Q: The target is a DUF3168 domain-containing protein from Pseudomonadota, with this sequence: MTNASFALQSAVFAALCADETMQSLVGVPPRLYDAVPPNPVFPYAVLGDGSETNAGTATEESSEHILTLTAWSQNGGHAESKSIADAIRFRLNNATLSLDGHALVDLRFVDCDYARQTDGETYSAKLRFRAVTEPI

The starting design is a 76-residue minibinder: NKKLSEKRKEFKEKMKEAAEEILDRVEEKMKRNGKITMEELIEIGKDVMKEYFPDTDVEFSAPEVYGMLYEYLKNQ

Modelled complex:
């Protein structure tokens, strides 16, 4: 049986890689990374740290997940990172995704932090999502 | 934009070809060894994805490979 966190991450990557808006913003194939390569080409997005918490009861198994994604941009301001964040939010918020061995009960946008980095040139948008999964 | 549309079509076709190559290698391994582990499946997938997308400087991770393969097999 595939781990719920792994299945969720896999489904998110597949969904974003196939998304036309993501392809228009971060390339074809989309520059979406789990591990960022050295000297990445901007803009790109990263699947960041997350967590999984037991959300089950005595009679029903369930997991709650926090999932982060960060968009990175060097295009003279916040507009590009915000556009990528909007594309990610639009594709994932309330999305129906097929997870191997699990049902995705809920996937909801939580918040997004926008920042200009200390180099003055790099801009980020860090999104958080909450997901609930149940074993099939 | 026609050029972006053509890139998207090429991406989809390369993904299909890569998935078929992964399945061929998995079948060969199973004939030789009688089974395949999840680790072996993912390593085959990473090798094939690197062959089909050599110019991207993208290293596909295990979730990326598995997600793409799962999507292909689901639609069989």
């Amino acid at each position: 049986m595939t781990n719920a966190s792994f299945a969720l991450q896999s489904a998110v990557f597949a969904a974003l890689c196939a998304d036309e808006t993501m392809q228009s913003l971060v390339g074809v194939p989309p520059r979406l990374y789990d591990a960022v390569p050295p000297n990445p080409v901007f803009p790109y997005a990263v699947l960041g740290d997350g967590s999984e918490t037991n959300a089950g009861t005595a009679t029903e198994e369930s997991s709650e997940h926090i999932l982060t994604l960060t968009a990175w941009s060097q295009n003279g301001g916040h507009a590009e990172s915000k556009s990528i964040a909007d594309a990610i939010r639009f594709r994932l918020n309330n999305a129906t995704l097929s997870l191997d061995g699990h049902a995705l009960v809920d996937l909801r946008f939580v918040d997004c932090d926008y920042a200009r980095q200390t180099d003055g040139e790099t801009y980020s948008a860090k999104l958080r999502f909450r997901a609930v999964t149940e074993p099939i | 934009n026609k050029k972006l549309s053509e890139k998207r079509k090429e991406f989809k076709e390369k993904m299909k070809e890569a998935a078929e190559e992964i399945l061929d290698r998995v079948e060969e391994k199973m004939k030789r060894n009688g089974k395949i582990t999840m680790e072996e499946l993912i390593e085959i997938g990473k090798d094939v994805m690197k062959e089909y997308f050599p110019d991207t400087d993208v290293e596909f991770s295990a979730p990326e490979v598995y997600g793409m393969l799962y999507e292909y097999l689901k639609n069989q």

How does it sit on the target?

A: All structures and outcomes here are computed predictions, not measurements. On binder helix 1, L4, K7 and F11 lie against target S24, V28 and P29, while R8 forms a salt bridge with target E20. The binder's loop meets target P29 through F53 and T56, then runs past target Y33 and D34. Helix 3 begins against a target helix bearing F6, Q9, S10, F13 and C17. Further along, binder Y66, Y70 and K74 reach the target loop spanning S98 to D100.

Q: Taking that as the parent, what does Y66S do in helix 3?

A: The variant is expected to be a weaker binder. The tyrosine rests against target F6 and D100 and hydrogen-bonds to T2 and D100. With serine, the binder cannot be placed reliably, perhaps because so short a side chain cannot span those residues.

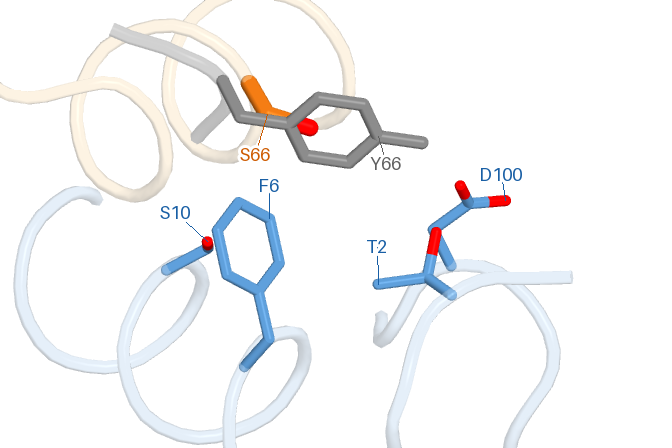
Y66S beside target T2, F6, S10 and D100, with the old side chain gray, the new one orange and target residues blue. These views use one predicted model apiece and draw its polar contacts as dashes; the text follows the consensus of the predictions, so the two can differ.

Q: What about A62L, at the start of that helix?

A: It gives a poorer predicted binder. Alanine sits against target F6, and the leucine variant has no dependable placement. There may be too little room for a large side chain.

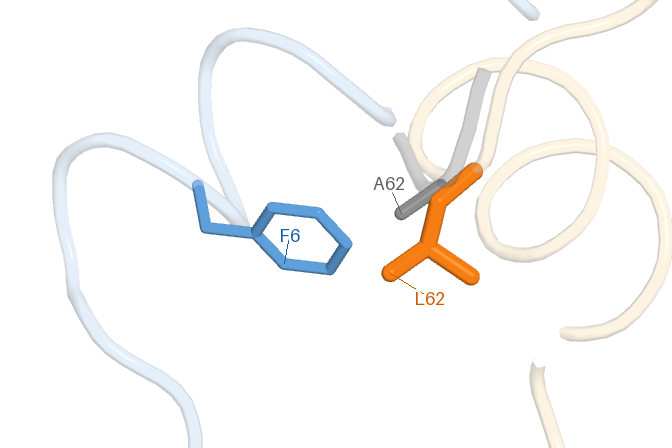
A62L next to target F6.

Q: And A62G?

A: This one is expected to be a stronger binder and becomes the parent. Glycine only grazes target F6, but binder F11 gains contact with target P30, and binder D57 with target P37. Dropping the methyl group may let the binder settle more comfortably, which fits the result with leucine.

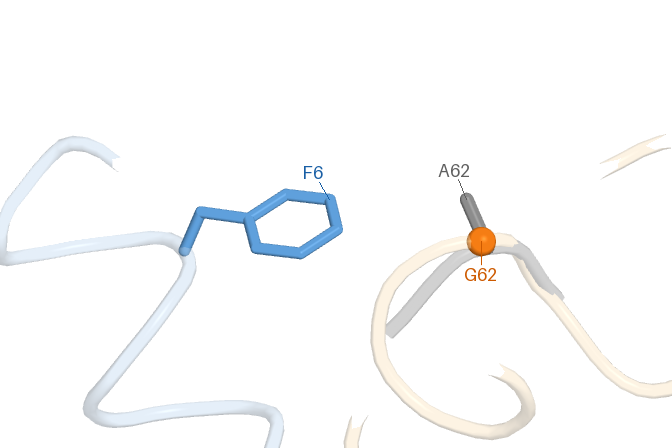
A62G next to target F6.

Q: How does K74Y fare, near the end of helix 3?

A: It is a far poorer predicted binder. Lysine touches target S98 and hydrogen-bonds to it, whereas tyrosine leaves the binder's position uncertain. A rigid ring may be hard to accommodate here.

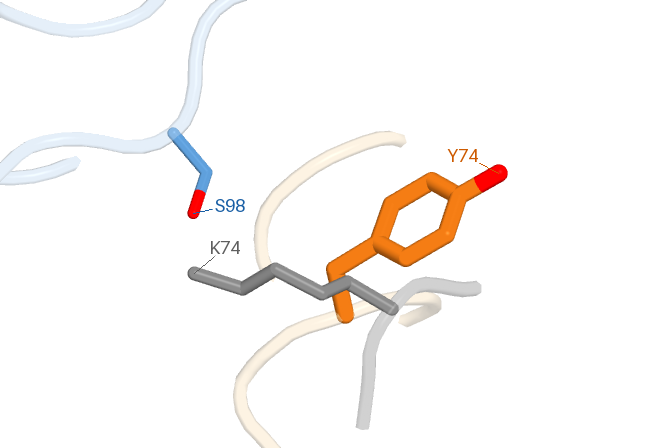
K74Y alongside target S98.

Q: What happens with F11M in helix 1?

A: The variant is expected to be a much weaker binder. Phenylalanine covers target V28, P29 and P30, and no convincing arrangement emerges with methionine. Aromatic rings stack well on prolines, so a flexible chain is probably an inadequate substitute despite being hydrophobic.

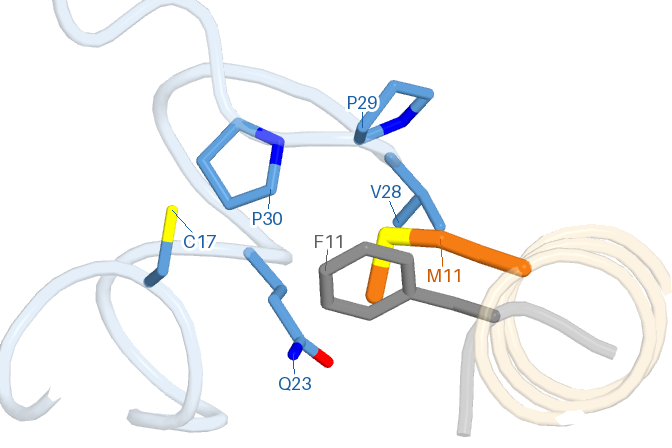
F11M among target C17, Q23, V28, P29 and P30.

Q: What does M68Y do in helix 3?

A: It makes a poorer predicted binder. In this parent, methionine contacts target F13. Tyrosine touches both F13 and C17, and binder Y66 gains a hydrogen bond to target T2. These added contacts do not explain the decline.

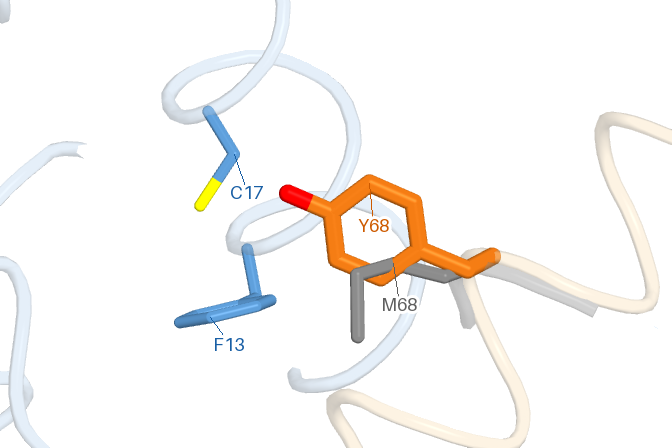
M68Y with target F13 and C17.

Q: And P63K, early in the same helix?

A: That is expected to be a weaker binder. Proline lies against target F6, Q9 and S10, with a backbone hydrogen bond to S10. Lysine keeps that bond, reaches target F13, hydrogen-bonds to Q9 and forms a salt bridge with D34. Binder Y66 gains a bond to target T2, while binder D57 leaves target P37. The new polar contacts may not repay the cost of putting a charge beside the target's phenylalanines.

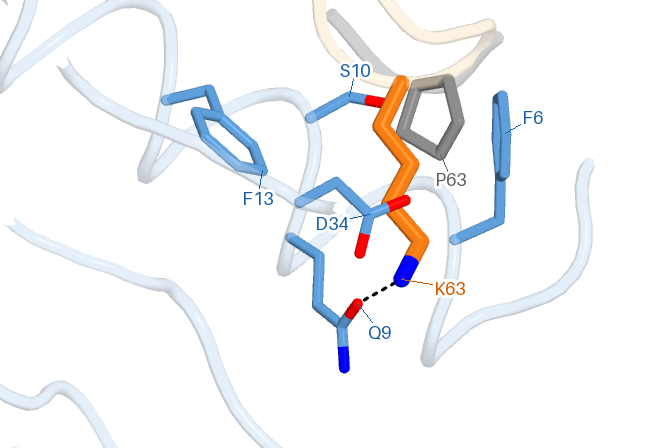
P63K among target F6, Q9, S10, F13 and D34.

Q: Where does K74T come out?

A: Predicted binding is about the same, so the parent stays. Threonine has no lasting contact with the target, giving up lysine's hold on S98. Binder D57 and V58 shift from target P37 and Y33 to R31, where D57 forms a salt bridge. The lysine's hydrogen bond seems dispensable, suggesting that tyrosine's problem here is bulk.

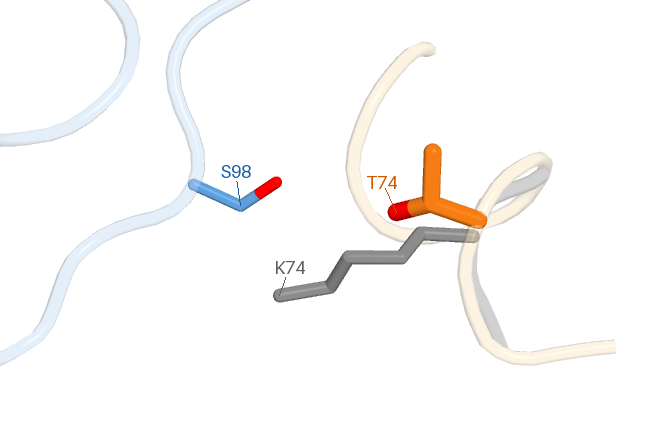
K74T alongside target S98.

Q: What about Y70N, one helical turn back?

A: The result is a far poorer predicted binder. Tyrosine lies across target S98, L99 and D100, while asparagine merely brushes D100. The small amide apparently cannot replace the ring's broad surface.

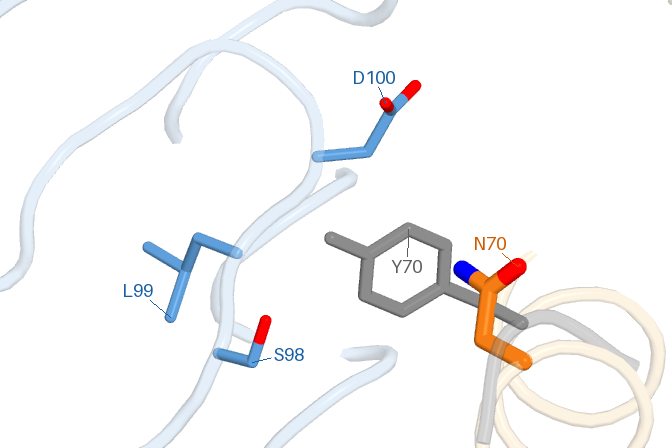
Y70N facing target S98, L99 and D100.

Q: How does Y70H compare with the parent?

A: It is expected to be a weaker binder. Histidine still touches target S98 and D100 and adds hydrogen bonding to S98, including its backbone, but it loses L99. A smaller ring seems to preserve only part of what tyrosine provides.

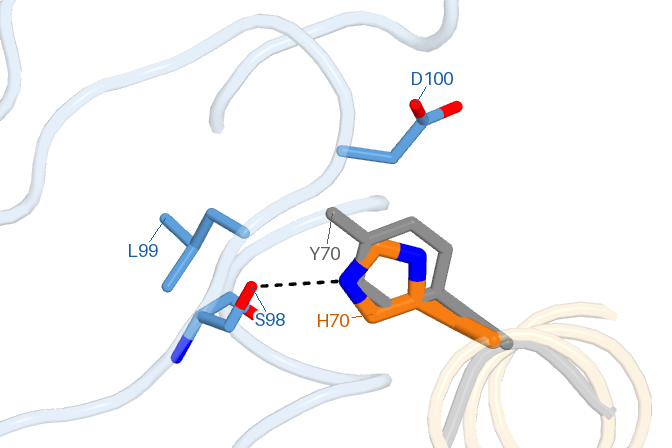
Y70H facing target S98, L99 and D100.

Q: And Y70R?

A: Arginine makes a much poorer predicted binder. Tyrosine's fit across the target loop gives way to a complex with no reliable arrangement. Although arginine could in principle pair with target D100, the changes at this position suggest that a broad aromatic face matters more.

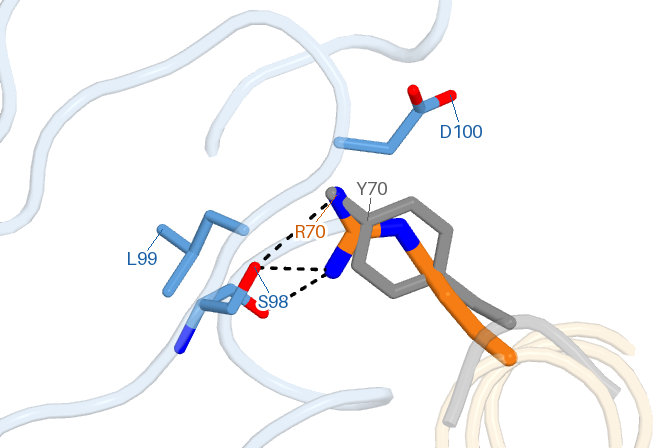
Y70R facing target S98, L99 and D100.

Q: What does F53I do in the binder's loop?

A: The variant is expected to be a weaker binder. Phenylalanine rests on target P29, which isoleucine hardly reaches. Binder E64 gains a hydrogen bond to the backbone of target D34, but binder F11 and D57 lose target P30 and P37, respectively. The ring may help seat the surrounding interface.

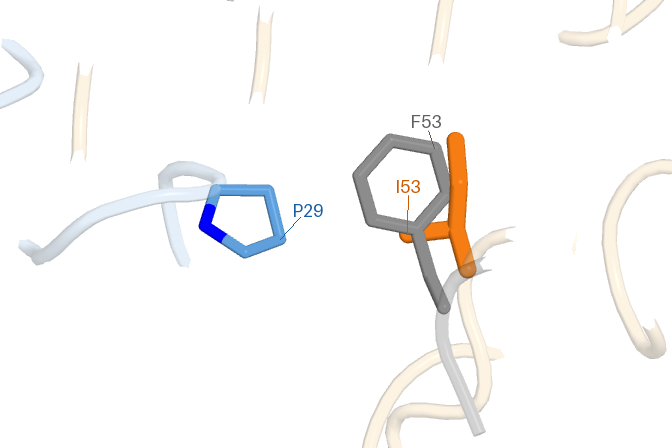
F53I near target P29.

Q: What comes of P63L?

A: It is a better predicted binder and is carried forward with A62G. Leucine loses the backbone hydrogen bond to target S10 but still touches F6, Q9 and S10, and adds F13 and D34. Binder T56 and V58 gain target P29, and binder D57 moves from target P37 to V41. Since lysine also reaches F13, the benefit probably comes from filling this space with an uncharged, hydrophobic side chain.

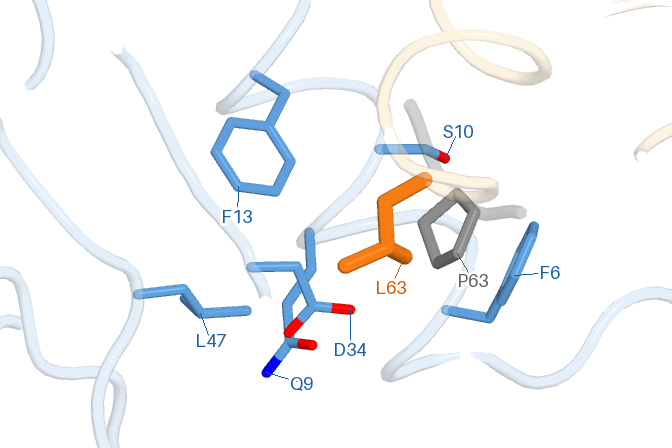
P63L among target F6, Q9, S10, F13, D34 and L47.

Q: On that parent, what about M68N?

A: It is expected to be a far weaker binder. Methionine now has no persistent target contact, yet asparagine leaves the binder without a trustworthy placement. Direct contacts do not account for this. Methionine might support the binder's own fold in a way that neither asparagine nor tyrosine can.

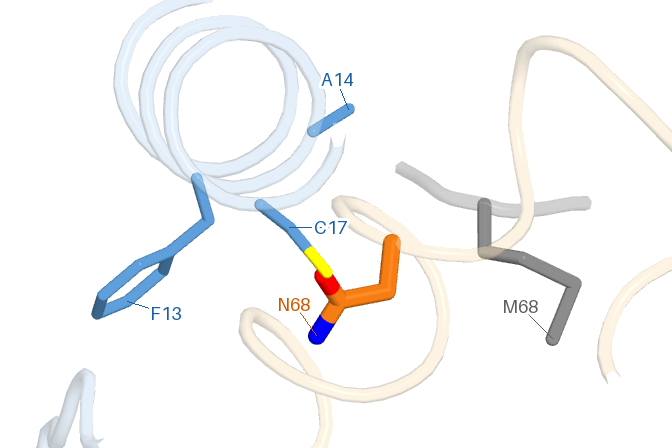
M68N, with the variant laid onto the parent's pose, near target F13, A14 and C17.

Q: How does R8I fare in helix 1?

A: The variant is expected to be a stronger binder, and it becomes the parent. Arginine makes a salt bridge with target E20 and hydrogen-bonds to its backbone and to Q23. Isoleucine simply nestles against both residues. Exposed polar pairs compete with water, so a compact side chain with less motion to lose may be the better bargain.

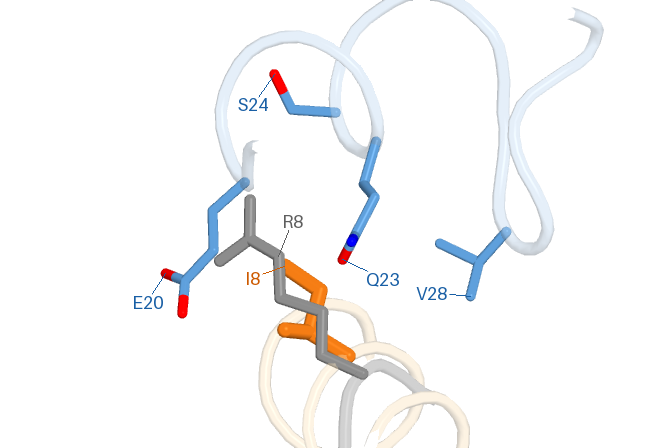
R8I with target E20, Q23, S24 and V28.

Q: What happens with F53L?

A: It is a far poorer predicted binder. Leucine only skims target P29, where the ring sits in the parent. Binder T56 and V58 also lose P29, and binder F11 loses target Q23. Binder V58 gains target P37 and binder S61 hydrogen-bonds to target D34, apparently without compensating. As with isoleucine, an aliphatic side chain seems unable to replace the ring.

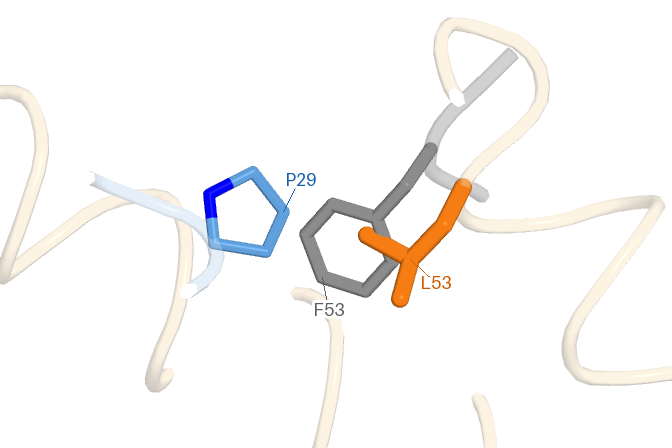
F53L near target P29.

Q: And E64M in helix 3?

A: This gives a better predicted binder, and the change is kept. Glutamate touches target F13, while methionine covers both F13 and C17. M38 in binder helix 2 also gains contact with target F6. A nonpolar side chain plausibly suits this hydrophobic patch better than a carboxylate does.

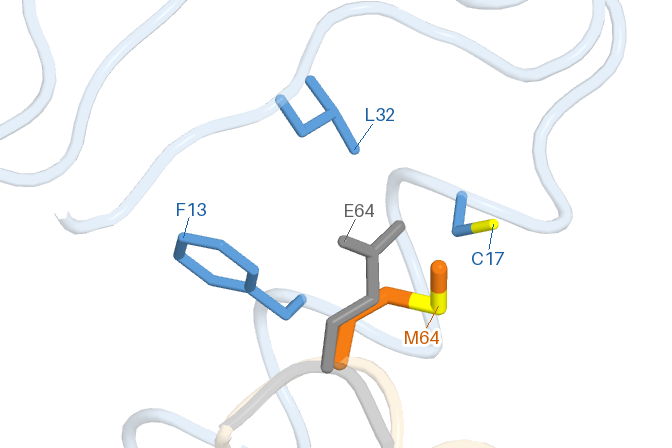
E64M with target F13, C17 and L32.

Q: Which design is best overall?

A: R8I/A62G/P63L/E64M, which is expected to be a far stronger binder than the starting design and has a confidently predicted interface. Its sequence is: NKKLSEKIKEFKEKMKEAAEEILDRVEEKMKRNGKITMEELIEIGKDVMKEYFPDTDVEFSGLMVYGMLYEYLKNQ

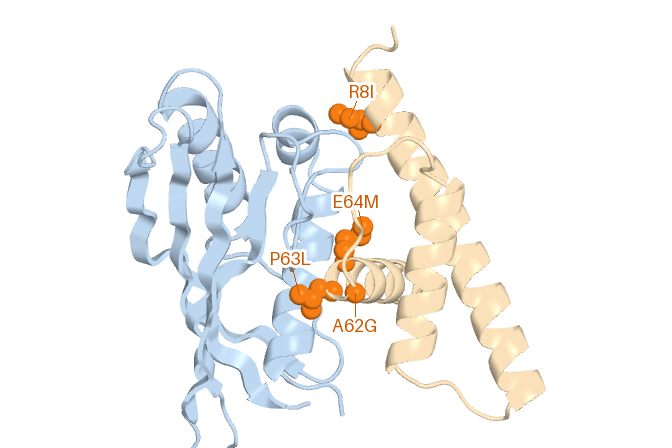
The final complex, with the target pale blue, the binder pale orange and the side chains that differ from the start as orange spheres.

Q: What does this target want from a binder?

A: The predictions favor aromatic rings against the target's loops: binder F11 and F53 around target P29, binder Y66 between target F6 and D100, and binder Y70 across target S98 to D100. Every replacement tried at these positions lowers predicted binding.

Against the target's helices, they favor nonpolar side chains of suitable size. That means leucine at binder position 63 beside target F6 and F13, methionine at 64 over target F13 and C17, and isoleucine at 8 against target E20 and Q23. Binder position 62 does best with glycine. Position 68 prefers methionine even without steady target contact, while 74 accepts lysine or threonine.

The predictions argue against bulk at binder positions 62 and 74, charge at 63 and 64, and trading close nonpolar contact for extra hydrogen bonds or salt bridges.